A nanobody against ribosomal protein uL18

A glutamate on a helix of large ribosomal subunit protein uL18 anchors the site examined here, among several alanines and charged neighbours.

The target: MNAKKEARLRRARRARAKIREQGVSRLSVNRTPRHIYAQIISPDGGQVLASASTLDKSLREGSTGNSDAAAKVGALIAERAKEAGITEVAFDRAGFKYHGRVKALADAAREGGLEF

The starting nanobody: QVQLVESGGGLVQAGDSLRLSCAASGRTSDISATAWFRQAPGKEREFVAAIGWYLGRTYYADSVRGRFTISKDNAKNTVNLRMNSLKSEDTAIYYCAAAENYSRRRIRLEEFYDYWGQGTQVTVSS

This is the structural model for those sequences.
């Protein structure tokens, strides 16, 4: 594991500890060069309540590594969270910076009805 | 970092239609919402319409709902405001604005927007 990944994971652990204190569901985001993933996770961390990613059948048809694809994941996770009865979450960017694809996903999720 | 340039203003008669355009340039990938505001002489700047950058969700002031339409051209990074059935009360300087974040609660608030154009005058005569 390289130093950049270790630093990111330390940031993610600190953020998750803080979110866990709040007792709310979280919108967790992870990304790789080719894909971005979103999950709604229960307050105790034990259950994935909804998920979406650029690996979804409906999203694999086009480019998957750009902000437009990330926005589609954001819209989809907002829809699926609503179907699961969840509208308010804490945002867990997994130690990634809030820009690019991560920002596009988050803003589209907000536009789609998630509050965070 | 983001520049906004309005166009399409002018003098028209009551009942006419007019189309305003807002061209965004620079770091347009930072934009998550855009809006039109207007300021009539002697009045505070007021919200007119907004559109979400990614999903195109629209918002309108009650005074323009049904008459004005905000839309976005993704290929050109432009936001348009089509104004139908114009009234003398619509006379104002119209400003394009853009925000780096999206918030349903704050999208109508002037202070939510990070970038502003110079404004374009719309005058509606009787």
């Amino acid at each position: 594991m390289n130093a950049k990944k270790e630093a990111r994971l330390r940031r993610a652990r600190r953020a998750r500890a803080k979110i866990r204190e709040q007792g709310v569901s979280r919108l967790s985001v992870n990304r790789t060069p080719r894909h971005i993933y979103a999950q709604i996770i229960s307050p105790d961390g034990g259950q994935v309540l909804a998920s979406a990613s650029t690996l979804d059948k409906s999203l694999r048809e086009g480019s998957t590594g750009n902000s437009d694809a990330a926005a589609k994941v954001g819209a989809l996770i907002a829809e699926r969270a609503k179907e699961a009865g969840i509208t308010e979450v804490a945002f867990d960017r997994a130690g990634f910076k809030y820009h690019g694809r991560v920002k596009a996903l988050a803003d589209a999720a907000r536009e789609g009805g998630l509050e965070f | 970092q983001v520049q906004l340039v309005e166009s399409g203003g002018g003098l028209v008669q009551a009942g006419d239609s007019l189309r305003l355009s807002c061209a965004a340039s620079g770091r347009t990938s930072d934009i998550s919402a855009t809006a039109w505001f207007r300021q009539a002489p002697g009045k505070e700047r007021e919200f007119v319409a907004a559109i979400g950058w990614y999903l195109g969700r629209t918002y309108y002031a009650d005074s323009v709902r049904g008459r004005f339409t905000i839309s976005k051209d993704n290929a050109k990074n432009t936001v348009n405001l089509r104004m139908n059935s114009l009234k003398s009360e619509d006379t104002a300087i119209y400003y394009c604005a853009a925000a780096e974040n999206y918030s349903r609660r704050r999208i109508r608030l002037e202070e939510f927007y990070d970038y502003w154009g110079q404004g374009t005058q719309v005058t509606v005569s009787s």

Numbering runs sequentially along each chain, without an antibody scheme. Every structure, and every verdict on binding, is computed rather than measured.

At the outset, binder residues 54 to 57 in CDR2 direct backbone hydrogen bonds at that glutamate, target E111. CDR1 meets target K103 and D107, while CDR3 reaches target K103, R110, E111 and E115. Each round mutates the parent, the best nanobody so far.

1. What does S32->N + W53->K + Y102->N do to affinity? Prediction: it lowers it sharply. In the parent, S32 hydrogen-bonds to target K103 and D107, W53 grazes target E111, and Y102 rests against target R110 and E111. The variant has no reliable placement, so no single mutation can be blamed.

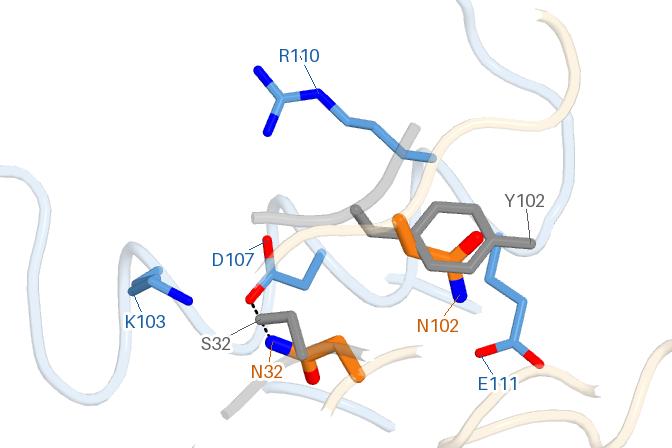
Y102->N and S32->N, with old side chains gray, new ones orange, and target K103, D107, R110 and E111 blue. In every panel, a dashed line is a polar contact in that particular model; the text follows the consensus of the predictions, so the two can differ.

2. Does S32->Y + Y54->M + Y102->K hold the target as well as before? Prediction: no, far less well. The parent's Y54 covers target A71, A104, D107 and A108, where small alanines leave room for a ring. No dependable pose emerges; losing both aromatic contacts while enlarging residue 32 may be too much.

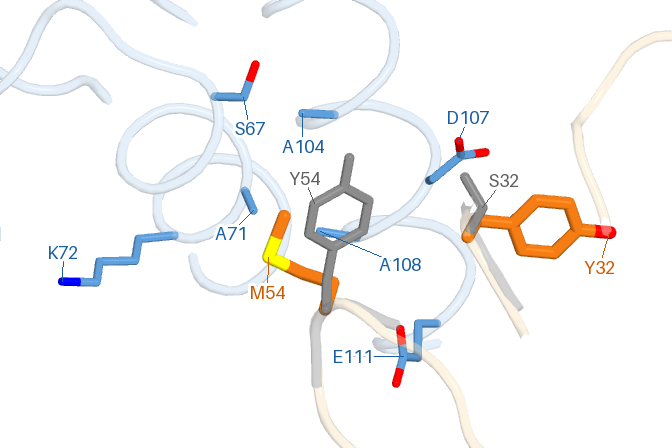
Y54->M and S32->Y, overlaid on the parent's pose near target A71, A104, D107 and A108.

3. In which direction does S32->N + G52->K push binding? Prediction: steeply downward. Binder G52 lies at the fringe of target E111, so a lysine might seem attractive, yet the complex cannot be modelled with confidence. Either larger side chain could crowd the interface.

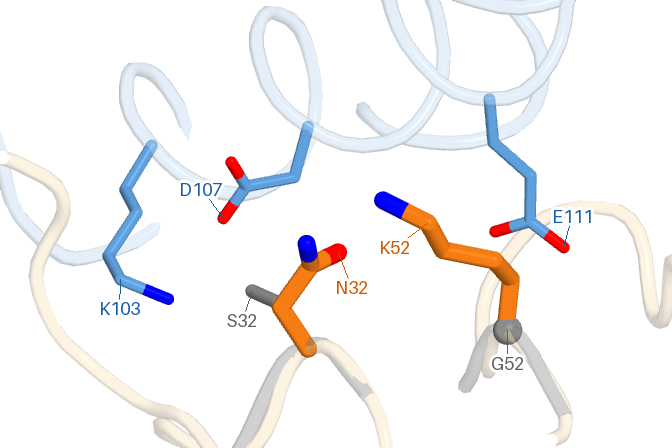
S32->N and G52->K, overlaid on the parent's pose beside target K103, D107 and E111.

4. Is G52->T + W53->F + L55->H worth pursuing for binding? Prediction: no, it binds much worse. The parent's L55 nestles against target A75 and E111. With no trustworthy pose we can only infer that polar histidine suits this spot poorly, or that replacing glycine distorts CDR2.

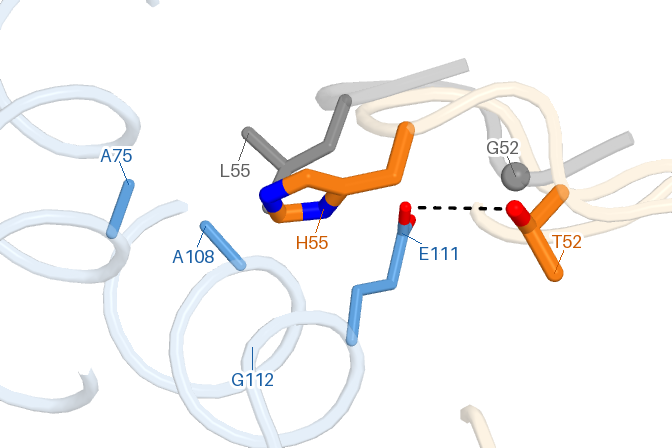
L55->H and G52->T with target A75, A108, E111 and G112.

5. How would L55->I + E100->K change the interaction? Prediction: it would strengthen it, and this variant becomes the parent. I55 keeps leucine's contacts with target A75 and E111, and K100 keeps the backbone hydrogen bond to target K103. Meanwhile binder S32 loses its hydrogen bonds and R57 no longer leans on target E111, so the contacts do not explain the gain.

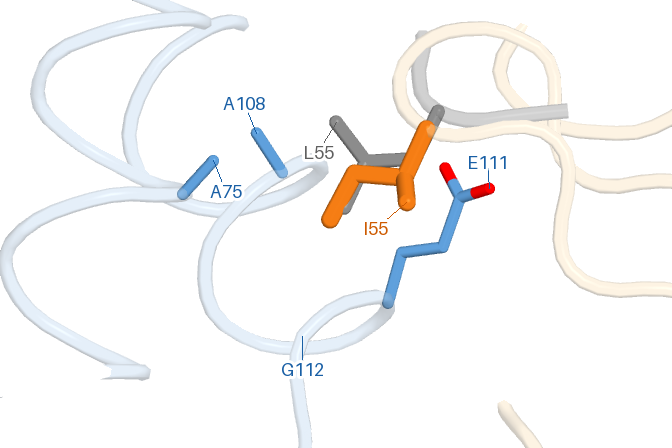
L55->I with target A75, A108, E111 and G112.

6. Is I55->R + G56->S + Y102->L a stronger binder than the parent, or a weaker one? Prediction: a far weaker one, with no credible pose. The parent's I55 and G56 both bond to target E111 through their backbone. Glycine permits turns that other residues resist, so serine may disturb that arrangement, though the hydrophobic I55 and aromatic Y102 are gone too.

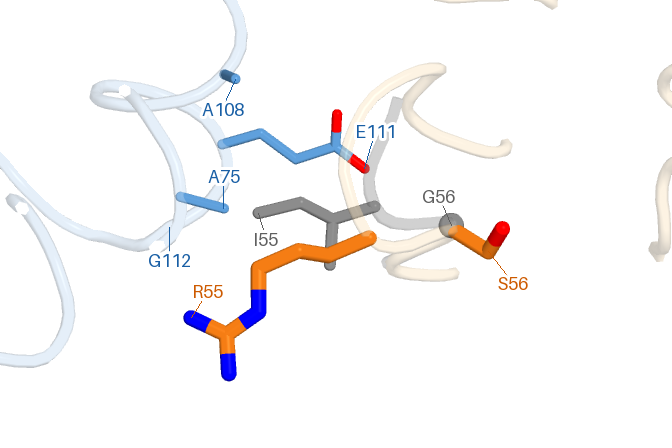
I55->R and G56->S, overlaid on the parent's pose near target A75, A108, E111 and G112.

7. What does R57->H + N101->D do to affinity? Prediction: it leaves it about unchanged, and the parent stays. H57 retains the backbone bond to target E111 and adds a bond to that residue's main chain. In CDR3, N101 only brushed the target, whereas D101 puts negative charge near target D107. The effects may cancel, or both may be small.

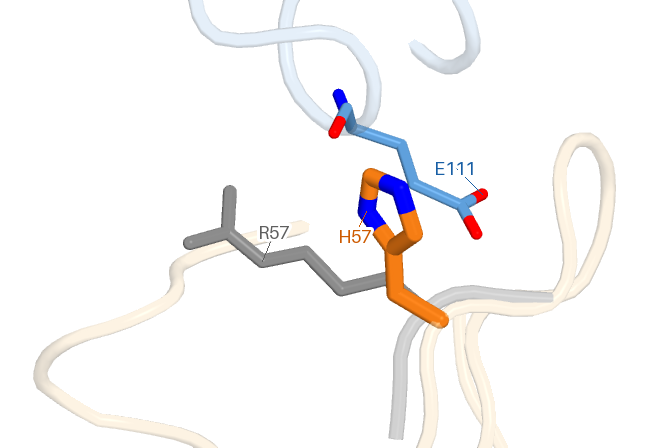
R57->H beside target E111.

8. Does Y54->K + R105->K hold on as well as the parent? Prediction: no, less well. K105 preserves the salt bridge to target E115. K54 still meets target A104, D107, A108 and E111 but loses A71, suggesting that a thin chain covers this patch less well than a ring. The binder's S32 and R57 regain the contacts lost in round 5, without rescuing the result.

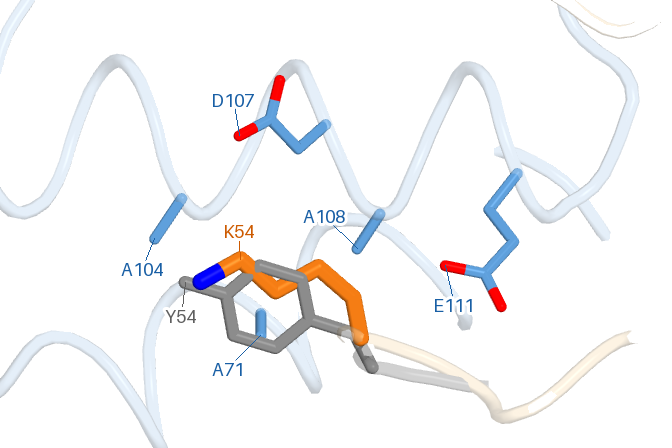
Y54->K with target A71, A104, D107, A108 and E111.

9. Which way does I55->V + G56->T push binding? Prediction: far downward, leaving the binder's position uncertain. Valine only shortens the side chain facing target A75, while threonine puts a branched residue into the loop around target E111. That makes the glycine's loss the likelier cause, though it is not isolated.

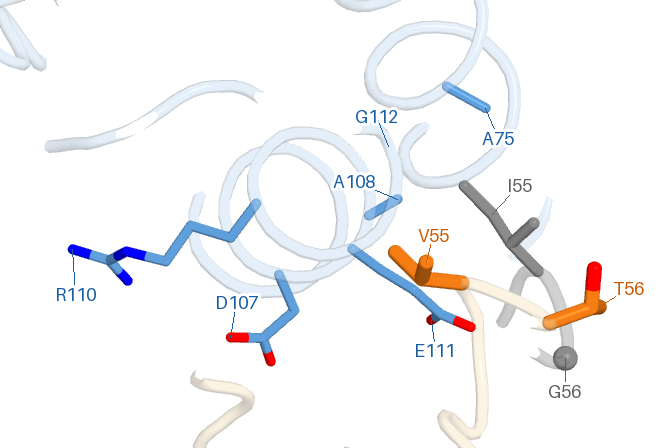
I55->V and G56->T, overlaid on the parent's pose near target A75, A108, E111 and G112.

10. Is G52->T + R104->Y worth pursuing? Prediction: no, it binds far worse, and no convincing complex forms. In this parent, R104 of CDR3 makes a salt bridge with target E115, which tyrosine cannot reproduce. Threonine at 52 also featured in round 4, so either mutation could be responsible.

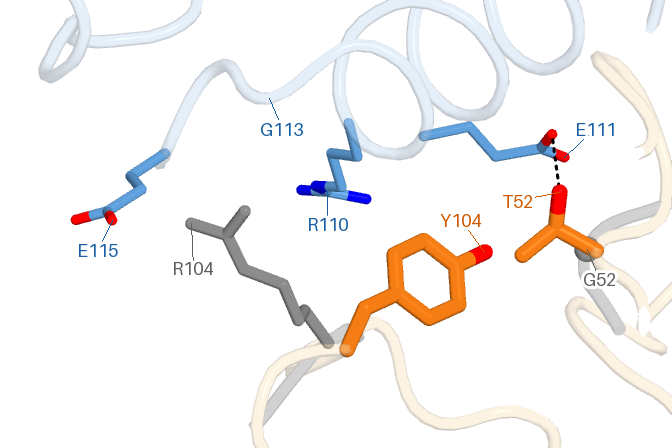
R104->Y and G52->T with target R110, E111, G113 and E115.

11. How would Y54->D + I55->R + G56->E change the interaction? Prediction: it would weaken it greatly. Three CDR2 residues that grip target E111 become charged, and the model finds no settled fit. The new carboxylates plausibly repel target D107 and E111, while the nonpolar cover for the target's alanines disappears.

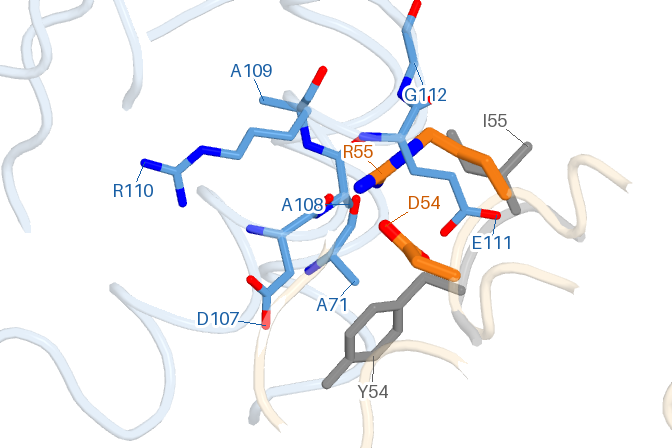
I55->R and Y54->D, overlaid on the parent's pose near target A71, D107, A108 and E111.

12. Stronger or weaker: which describes S32->D + I55->V + G56->I? Prediction: much weaker, again without a reliable pose. The parent's S32 sits against target D107, an awkward neighbour for another aspartate. Isoleucine at 56 may also strain the loop at target E111.

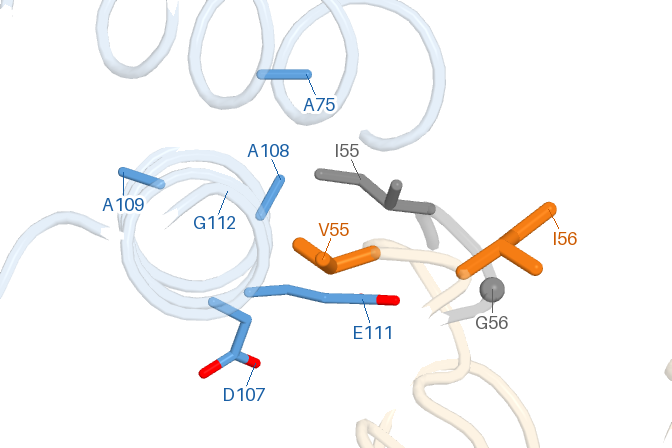
I55->V and G56->I, overlaid on the parent's pose near target A75, A108, E111 and G112.

13. What does D30->L + R104->H do to affinity? Prediction: it lowers it. Binder residue 30 goes from a backbone hydrogen bond with target K103 to a glancing touch. H104, shorter than arginine and mostly neutral, loses the salt bridge to target E115 and finds no lasting partner. A recovered bond from binder S32 to target D107 apparently cannot compensate.

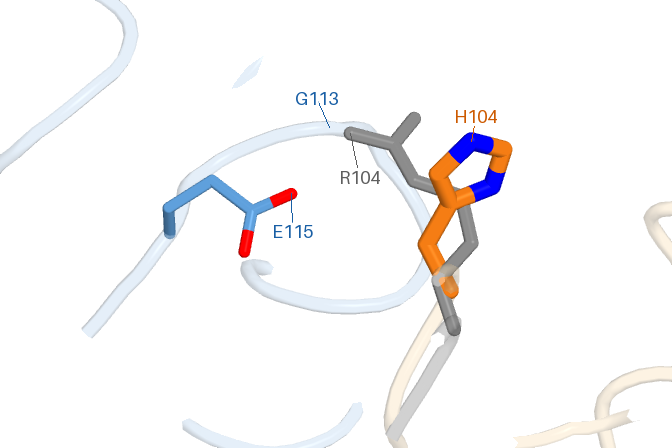
R104->H with target G113 and E115.

14. Does D30->E + S32->A + W53->R hold on as well as before? Prediction: yes, and even better, making it the new parent. E30 keeps the backbone bond to target K103, and little A32 still fits against target D107. Where W53 scarcely reached target E111, R53 gives it a backbone hydrogen bond. That bond and a complementary positive charge may help, but the three mutations share the credit.

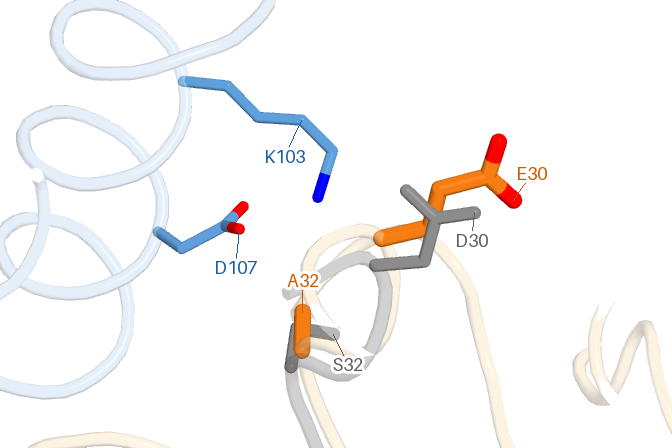
S32->A and D30->E with target K103 and D107.

15. In which direction does A32->N + N101->F + Y102->R push binding? Prediction: sharply downward, with no dependable placement. The parent's N101 only skirts target Y98, K103, D107 and R110, so phenylalanine is a bulky newcomer. Arginine at 102 could repel target R110, and asparagine at 32 has accompanied large losses before.

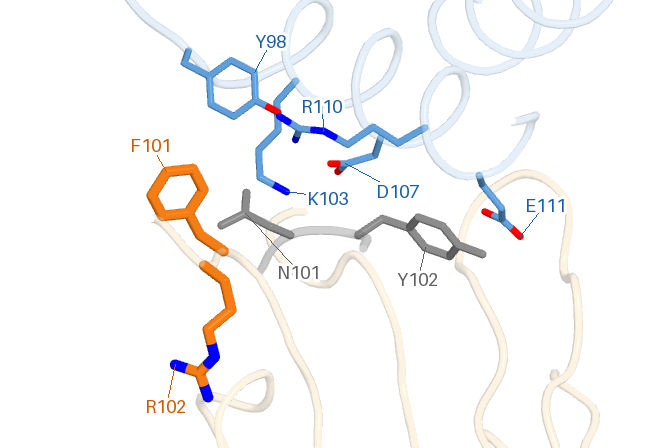
Y102->R and N101->F, overlaid on the parent's pose near target Y98, K103, D107, R110 and E111.

16. Is K100->E + Y102->F worth pursuing? Prediction: not for binding, which is about unchanged, so the parent stays. F102 lies against target R110 and E111 just as tyrosine does, suggesting that the hydroxyl is dispensable. E100 keeps the bond to target K103, as expected of a backbone contact.

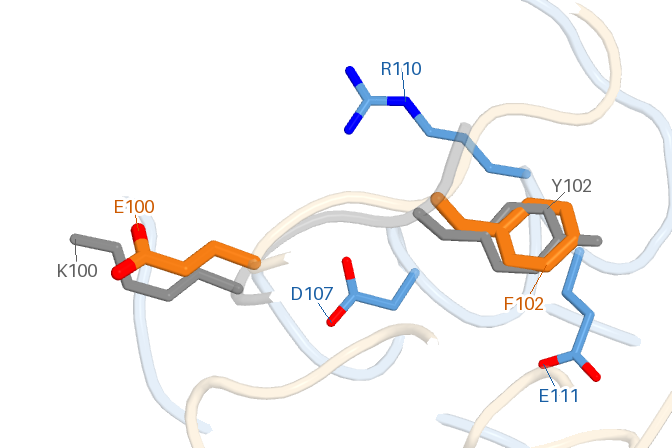
Y102->F and K100->E with target D107, R110 and E111.

The best design comes from round 14 and carries D30->E + S32->A + W53->R + L55->I + E100->K. It is predicted to bind far better than the start, with moderate confidence in the modelled interface.

Its sequence: QVQLVESGGGLVQAGDSLRLSCAASGRTSEIAATAWFRQAPGKEREFVAAIGRYIGRTYYADSVRGRFTISKDNAKNTVNLRMNSLKSEDTAIYYCAAAKNYSRRRIRLEEFYDYWGQGTQVTVSS

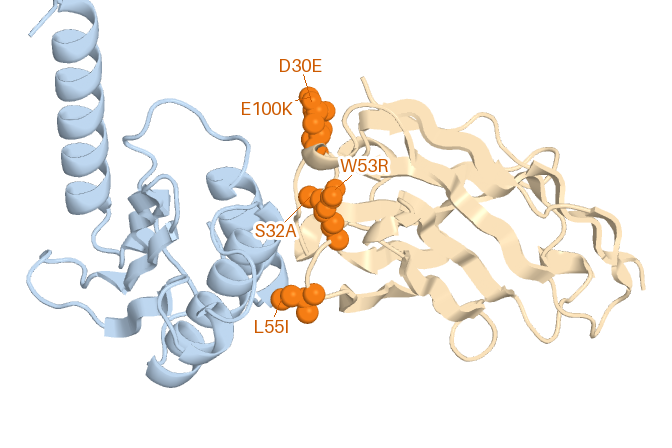
The final complex, with the target pale blue, the binder pale orange, and side chains that differ from the start as orange spheres.

So what does this target want? The predictions favor a CDR2 whose backbone, from 53 to 57, hydrogen-bonds to target E111. Within it they favor tyrosine at 54 over the target's alanine patch, isoleucine or leucine at 55 against target A75, and glycine at 52 and 56; the best design also has arginine at 53.

Elsewhere on the binder, they favor a small residue at 32 against target D107, an aromatic ring at 102 against target R110 and E111, and positive side chains at 104 and 105 near target E115. Positions 30 and 100 hold target K103 through their backbone, with an acid preferred at 30 and either charge tolerated at 100.

The changes to avoid are replacing either glycine, enlarging residue 32, removing the ring at 54 or 102, and placing acids in CDR2. Each accompanies predicted losses, but always alongside other mutations, so these cautions remain inferences.